Antibody variants against a bacterial HHA-family regulatory protein

The target is a bacterial HHA-family regulatory protein: MAKTKQEWLYQLRRCSSVNTLEKIIHKNRDSLSNSERESFNSAADHRLAELITGKLYDRIPKEIWKYVR

The starting antibody Fv has a heavy chain (HC) and a light chain (LC), each numbered sequentially: VH: QVQLVQSGAEVKKPGASVKVSCKGSGYNFAYYTMHWVRQAPGQRLEWIGEILPRVGFTRYNQKFKGRVTLTVDISASTAYMELSSLRSEDTAVYYCARIGDTYEAILIWGQGTLVTVSS VL: DVVMTQSPLSLPVTPGEPASISCRSSQSLQDSFGYYYLNWYLQKPGQSPQLLIYGASNRASGVPDRFSGSGSGTDFTLKISRVEAEDVGVYYCMQMLETPLTFGQGTKVEIK

Structure prediction before any mutation:
């Protein structure tokens, strides 16, 4: 069974800098299947939003997504 | 080696402003949140706010809302904290401090900048 | 704001003896995944704070193994198994779960 977004986020929540998160993303980008990649990218975007704003969310508010791009 | 070096001590009158600088070296400045923390004589450490240089997002302790501004100059790898409308109770050592790479923990601290507000 | 309460505020110690510092928070410092956002710092005389413990129980790089952290929820402890002269200073707990980020009052450890 491929990991869910929440299973990926559990792992990613241990990183506390954008620098480390981007290294993790780069390391994983080519080794994941298409289905795994979608869940991973969703979790990575979620964690990036948390790192940028300095706040933990269960669900990222719509107004916060403008900082992730 | 990761290092944060702050500007020198300042003496200010009530009502003035102060701008403390913090130059980071030995790491990718834009990708690490910078925190600002102060310590009045004999008092506990007090968080002022944070800024992520890459996007300029700031978060402030509401105690300082309207009086503190955090900025960065990425090309100079330097963060700034400006505190306006100074009062005598703002006399403190001001620290910049960088987030670590894992777990939410402030890891690297500047040497501190004494700001004295006196009439 | 999350209130952080340390005890004792002053802790005179004899070198070689153990020391224990309590930190309590006004709300749980645990996230939905079970991570604790509680850190310990030592500020030696005339110096900037230095990280000792992160995530309640993990020693920061270079911190001697005589330092240990424990606890859960709202009740956390820092222990020094054998205090050395270089351990004097003020110890702070800090929470990083909710803004504003907040520190305890500090516990001054000094040689008696």
């Amino acid at each position: 069974m491929a990991k869910t977004k929440q299973e990926w986020l559990y792992q990613l929540r241990r990183c506390s800098s954008v620098n480390t998160l981007e290294k993790i993303i780069h390391k994983n980008r080519d080794s994941l299947s298409n289905s795994e990649r979608e869940s991973f990218n969703s979790a990575a975007d979620h964690r990036l939003a948390e790192l940028i704003t300095g706040k933990l969310y269960d669900r990222i508010p719509k107004e916060i997504w403008k900082y992730v791009r | 080696q990761v290092q944060l070096v702050q500007s020198g001590a300042e003496v200010k009158k009530p009502g003035a402003s102060v701008k403390v600088s913090c130059k980071g070296s030995g790491y990718n400045f834009a990708y690490y949140t910078m925190h600002w923390v102060r310590q009045a004589p004999g008092q506990r450490l007090e968080w002022i706010g944070e800024i992520l240089p890459r996007v300029g997002f700031t978060r402030y302790n509401q105690k300082f809302k309207g009086r503190v501004t955090l900025t960065v100059d990425i090309s100079a790898s330097t963060a700034y904290m400006e505190l306006s409308s100074l009062r005598s109770e703002d006399t403190a050592v001001y620290y910049c401090a960088r987030i670590g790479d894992t777990y939410e923990a402030i890891l690297i601290w500047g040497q501190g900048t004494l700001v004295t507000v006196s009439s | 704001d999350v209130v952080m309460t340390q005890s004792p505020l002053s802790l005179p110690v004899t070198p070689g003896e153990p020391a224990s510092i309590s930190c309590r928070s006004s709300q749980s410092l645990q996230d939905s995944f079970g991570y604790y956002y509680l850190n310990w710092y030592l500020q030696k005389p005339g110096q900037s704070p230095q990280l000792l413990i992160y995530g309640a129980s993990n020693r920061a790089s270079g911190v001697p193994d005589r330092f240990s952290g424990s606890g859960s929820g709202t009740d956390f402890t820092l222990k020094i198994s054998r205090v050395e002269a270089e351990d004097v200073g003020v110890y702070y707990c800090m929470q990083m779960l909710e803004t504003p980020l907040t520190f305890g009052q500090g516990t001054k450890v000094e040689i008696k």

All structures and outcomes here are model predictions, and none has been tested experimentally.

Q: Is HC Y103E positive, negative or null for the starting design's affinity?

A: Strongly negative, most likely. HC Y103, in CDR-H3, lies against target R14 and hydrogen bonds to it, while its backbone bonds to target R14 and S16. The variant has no reliable pose, so lost aromatic packing is only a possible cause. The starting design remains the template, the best design so far.

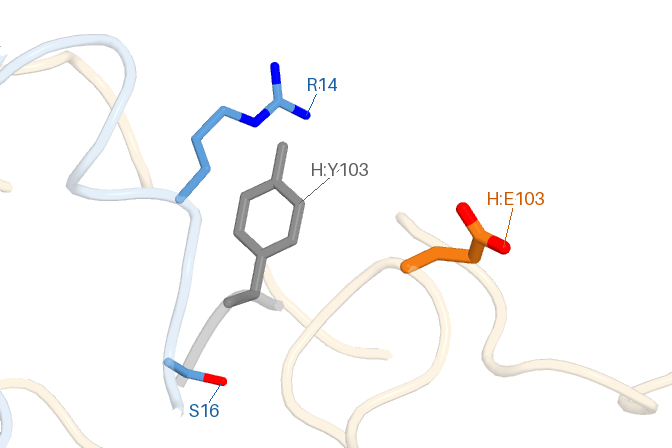
HC Y103E is overlaid on the template's pose near target R14 and S16, with the old side chain gray, the new one orange and target residues blue. The close-ups each come from a single predicted structure, whose polar contacts are dashed; the discussion ignores those that don't recur across predictions.

Q: Is HC E104K with LC F33K deleterious to binding?

A: Yes, the pair is predicted to be severely deleterious. HC E104 forms a salt bridge with target R47, and LC F33 rests on target L9, Y10 and R13. The variant cannot be placed with confidence. Each lysine could be repelled by a nearby arginine, but neither edit is tested alone.

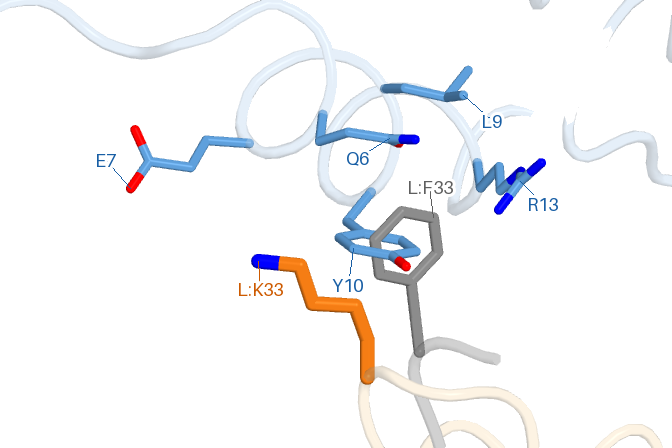
LC F33K is shown with target Q6, E7, L9, Y10 and R13.

Q: Can you tell me whether HC D101N damages the interface?

A: Yes, binding likely suffers greatly. HC D101 pairs its backbone with that of target S16 and hydrogen bonds to target S17 and T20. Asparagine is similar in size yet gives no dependable pose, suggesting that these hydroxyl-bearing residues prefer a charged acceptor.

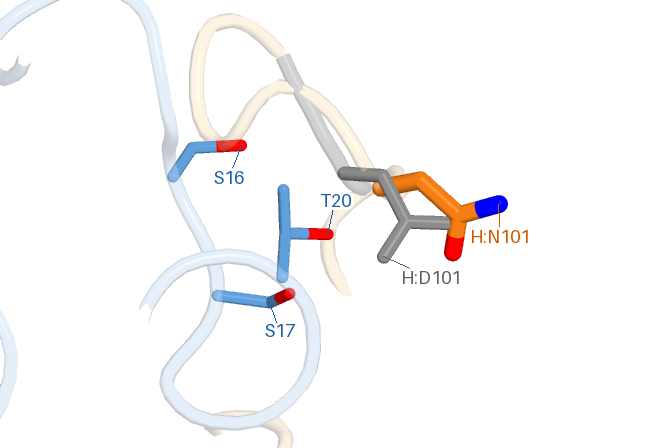
HC D101N is overlaid on the template's pose beside target S16, S17 and T20.

Q: If the template acquires HC R54L, which way does binding move?

A: Sharply upward, most likely. This CDR-H2 position trades a salt bridge with target E22 for a glancing contact with target V18. Elsewhere, HC I99 now meets target S16, and HC D101 adds a backbone hydrogen bond to target T20. Since the leucine touches so little, the gain may come from better seating of CDR-H3. This variant becomes the template.

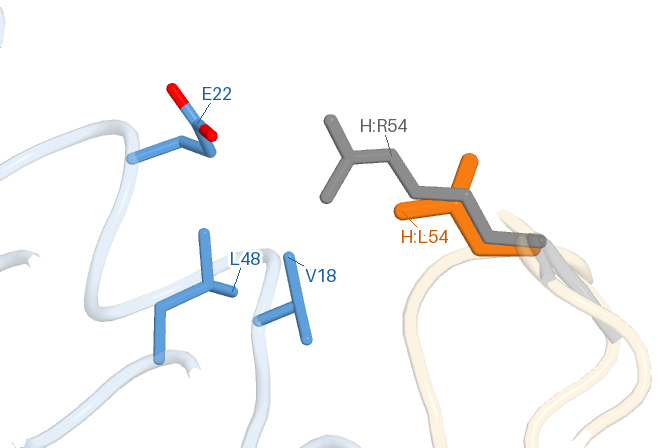
HC R54L is shown with target V18, E22 and L48.

Q: I would appreciate your view: does HC Y32H make the binder stick better?

A: No, predicted binding is much worse. HC Y32, in CDR-H1, covers target S17 and N19 and hydrogen bonds to the latter. The smaller, more polar histidine may fit this spot poorly, though there is no trustworthy pose to check.

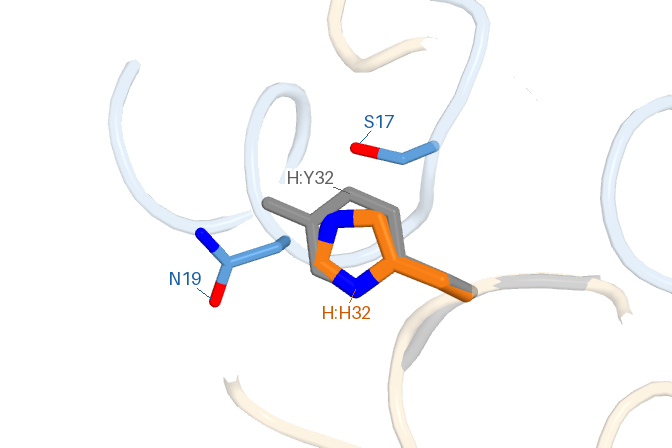
HC Y32H is overlaid on the template's pose beside target S17 and N19.

Q: Imagine a binder that differs from the template only by HC Y32Q, HC G100T and LC F33L. How does its affinity compare?

A: Its expected affinity is far lower. The edits remove the rings that meet target S17 and N19 and target L9, Y10 and R13. They also add a branched side chain at HC G100, whose backbone bonds to target S16. No clear binding mode emerges, and any of these edits could be responsible.

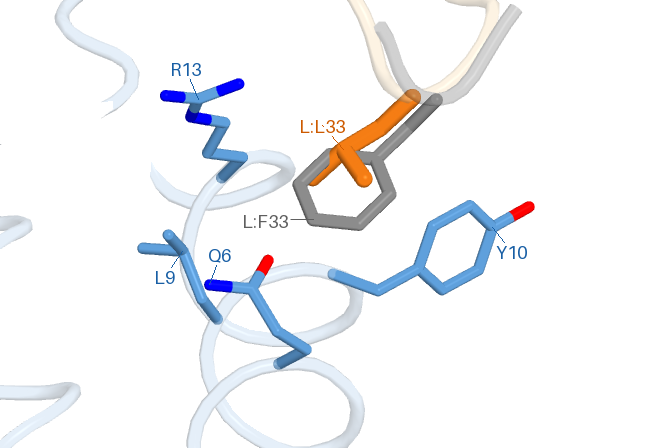
LC F33L is shown with target Q6, L9, Y10 and R13.

Q: How does HC Y32H with HC T102D rate for affinity: positive, negative or null?

A: Strongly negative, most likely. The template's HC Y32 bonds to target N19 and its HC T102 backbone to target S16, whereas the variant's placement is uncertain. The histidine is already very costly alone, so this shows only that the aspartate does not rescue it.

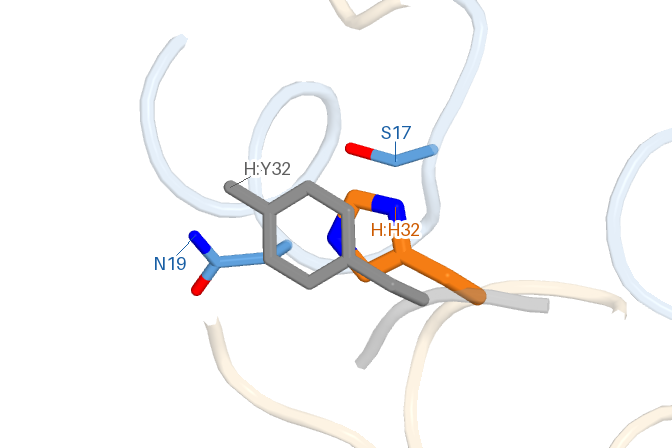
HC Y32H is shown with target S17 and N19.

Q: Is HC Y31W with LC Y35E deleterious to binding?

A: Yes, highly so in the model. HC Y31 fits against target V18, N19 and E22, with backbone bonds to the first two, and LC Y35 lies along target R14. Tryptophan may be too bulky, or glutamate may miss the ring's flat surface. Without a settled pose or separate edits, the cause stays open.

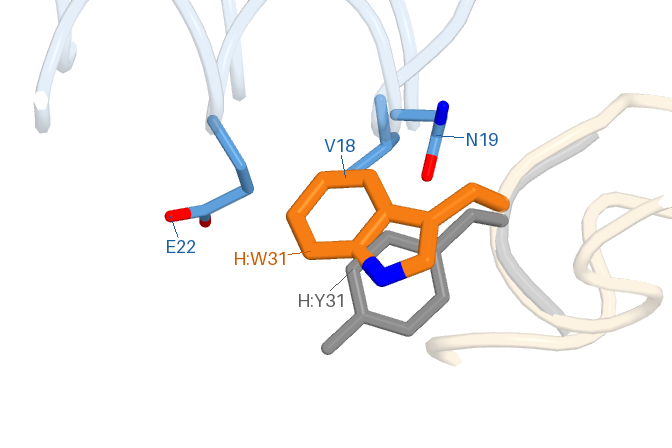
HC Y31W is overlaid on the template's pose beside target V18, N19 and E22.

Q: Can you tell me whether HC Y103E, HC E104P and LC Y36N together damage the interface?

A: No, they likely benefit binding. HC E103 keeps the backbone bond to target S16 but gives up target R14, which gains a hydrogen bond from LC Y37. HC P104 loses the salt bridge to target R47 and only grazes target S16. LC position 36 has no stable target contact before or after. HC G100 and D101 each shed a backbone bond to target S16, and HC R59 stops packing against target K55.

These contacts, mostly losses, do not explain the gain. Since HC Y103E is harmful alone in the starting design, its surroundings evidently matter, and proline may stiffen CDR-H3 in a shape that accommodates it. All three edits enter the template.

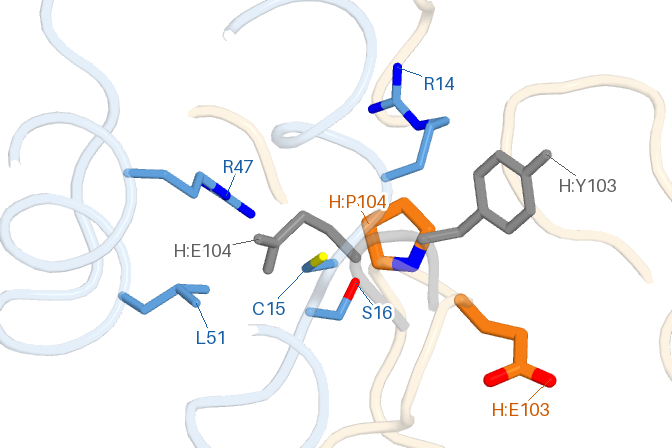
HC Y103E and HC E104P are shown with target R14, C15, S16, R47 and L51.

Q: If the template acquires HC P104Q and LC Y37W, which way does binding move?

A: Downward, most likely. HC Q104 touches more than proline does, lying against target R14 and hydrogen bonding to its backbone and to target S16. LC W37 keeps contact with target L56 but lacks the tyrosine's bond to target R14. Losing that bond, or proline's rigidity, may outweigh the added contacts.

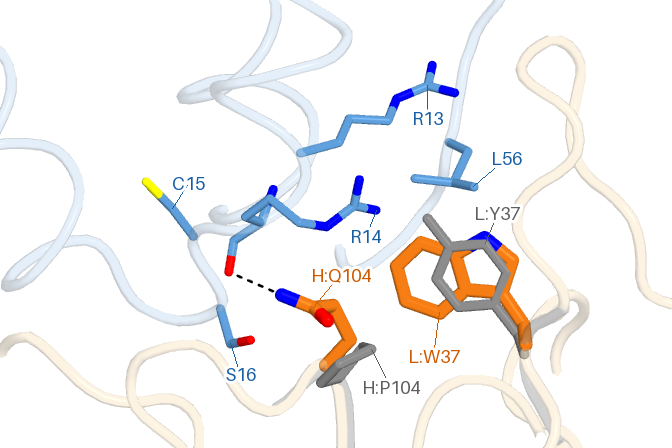
HC P104Q and LC Y37W are shown with target R13, R14, C15, S16 and L56.

Q: In your view, do HC Y32F, HC I99L and LC Y35D make the binder stick better?

A: No, computed binding is far weaker. The edits remove a hydroxyl near target N19, reshape the side chain against target S16, and replace the ring on target R14 with a short acid. The variant finds no convincing pose, and the blame cannot be divided.

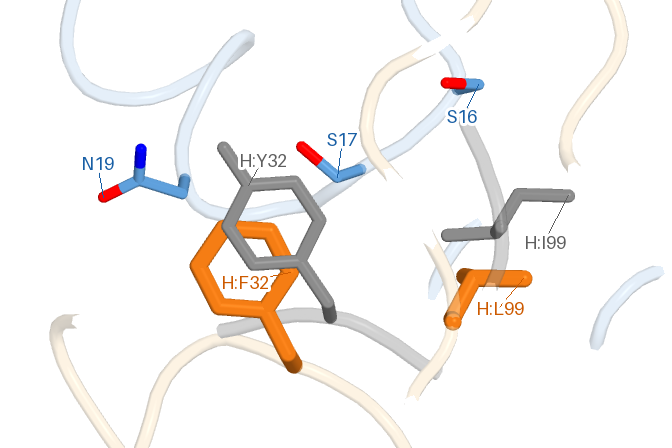
HC Y32F and HC I99L are shown with target S16, S17 and N19.

Q: Imagine the template with only HC N28H and LC D31E added. How does its affinity compare?

A: Predicted affinity is much lower. HC N28 hydrogen bonds to target N19, which histidine merely brushes. LC E31 retains the salt bridge to target R13 and reaches target L56, while LC Y37 loses its bond to target R14. The longer acid may disturb its neighbors, but either lost bond could matter.

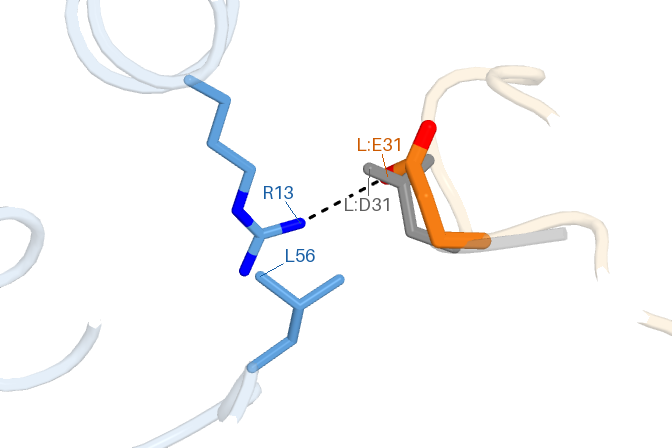
LC D31E is shown with target R13 and L56.

Q: How does HC D101G rate for affinity: positive, negative or null?

A: Strongly negative, most likely. Glycine makes backbone bonds to target S16, S17 and T20, but the side-chain bonds to the last two vanish, as does the bond from LC Y37 to target R14. Together with HC D101N, this suggests that the carboxylate itself matters.

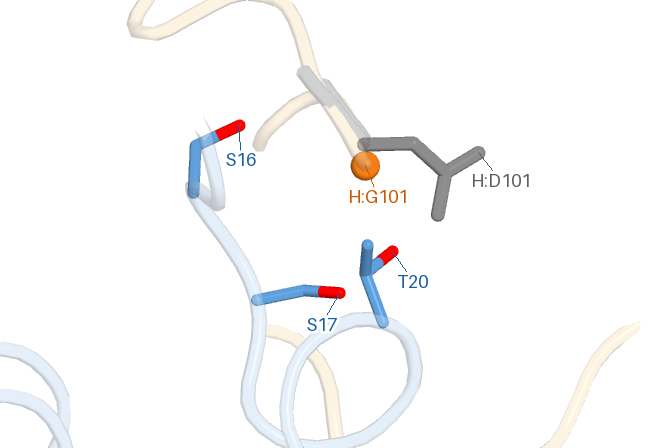
HC D101G is shown with target S16, S17 and T20.

Q: Is HC I99T with LC L101R deleterious to binding?

A: No, the pair is predicted to be advantageous. The smaller HC T99 keeps only a faint contact with target S16. In CDR-L3, LC L101 has no lasting target contact, whereas arginine reaches the backbone of target G54 with a hydrogen bond. That long donor plausibly helps, although neither edit is isolated. Both join the template.

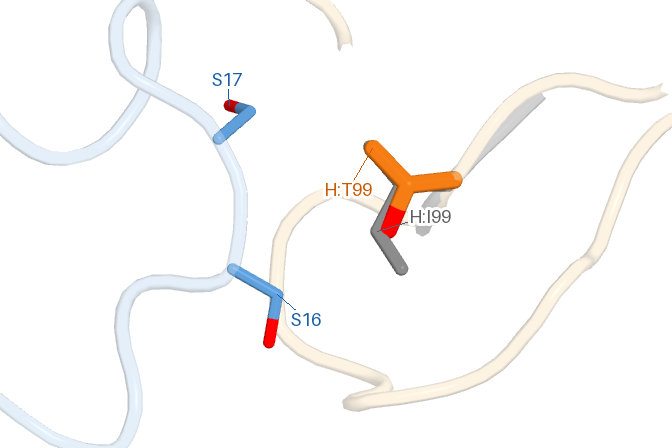
HC I99T is shown with target S16 and S17.

Q: Can you tell me whether HC Y32A damages the interface?

A: Yes, binding likely suffers. Alanine loses the tyrosine's hold on target S17 and N19. HC D101 gains a backbone bond to target S17 but loses its side-chain bond to target T20, and LC D31 picks up target L56. These shifts apparently cannot replace the tyrosine, and the template stands.

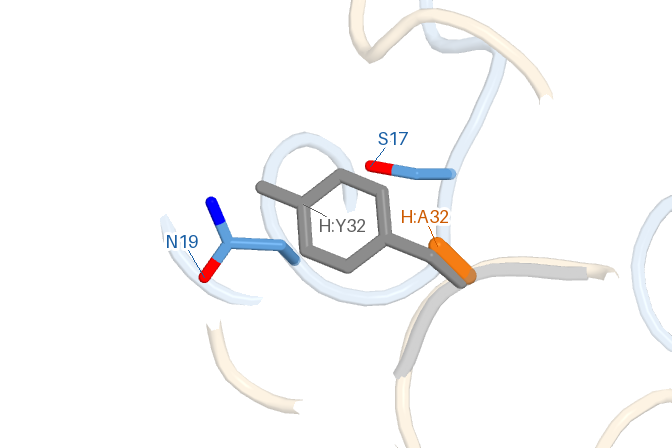
HC Y32A is shown with target S17 and N19.

The best design overall carries HC R54L, I99T, Y103E and E104P with LC Y36N and L101R, and is predicted to bind far better than the starting design: VH: QVQLVQSGAEVKKPGASVKVSCKGSGYNFAYYTMHWVRQAPGQRLEWIGEILPLVGFTRYNQKFKGRVTLTVDISASTAYMELSSLRSEDTAVYYCARTGDTEPAILIWGQGTLVTVSS VL: DVVMTQSPLSLPVTPGEPASISCRSSQSLQDSFGYNYLNWYLQKPGQSPQLLIYGASNRASGVPDRFSGSGSGTDFTLKISRVEAEDVGVYYCMQMLETPRTFGQGTKVEIK

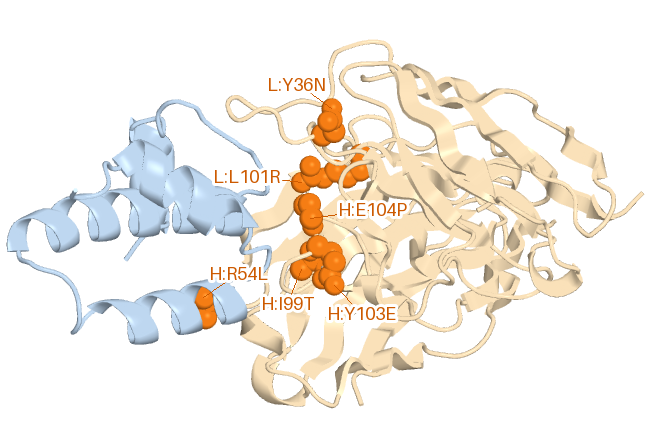
The final complex shows the target in pale blue and the binder in pale orange, with side chains that differ from the start as orange spheres.

The predictions favor a binder that grips the target from S16 to T20, using aspartate at HC 101, tyrosines at HC 31 and 32, and CDR-H3 backbone hydrogen bonds. Hydrophobic HC L52, V55 and F57 gather around target I52, while arginines at HC 59 and LC 101 bond to the backbone of target T53 and G54. At HC 54, leucine is preferred over a salt-bridging arginine.

Around target R13 and R14, the favored design supplies a short acid at LC 31, phenylalanine at LC 33 and tyrosines at LC 35 and 37, though these positions, like HC 31, are only edited in combinations. The predictions argue against removing the HC D101 carboxylate, replacing HC Y32, or adopting HC Y103E on its own.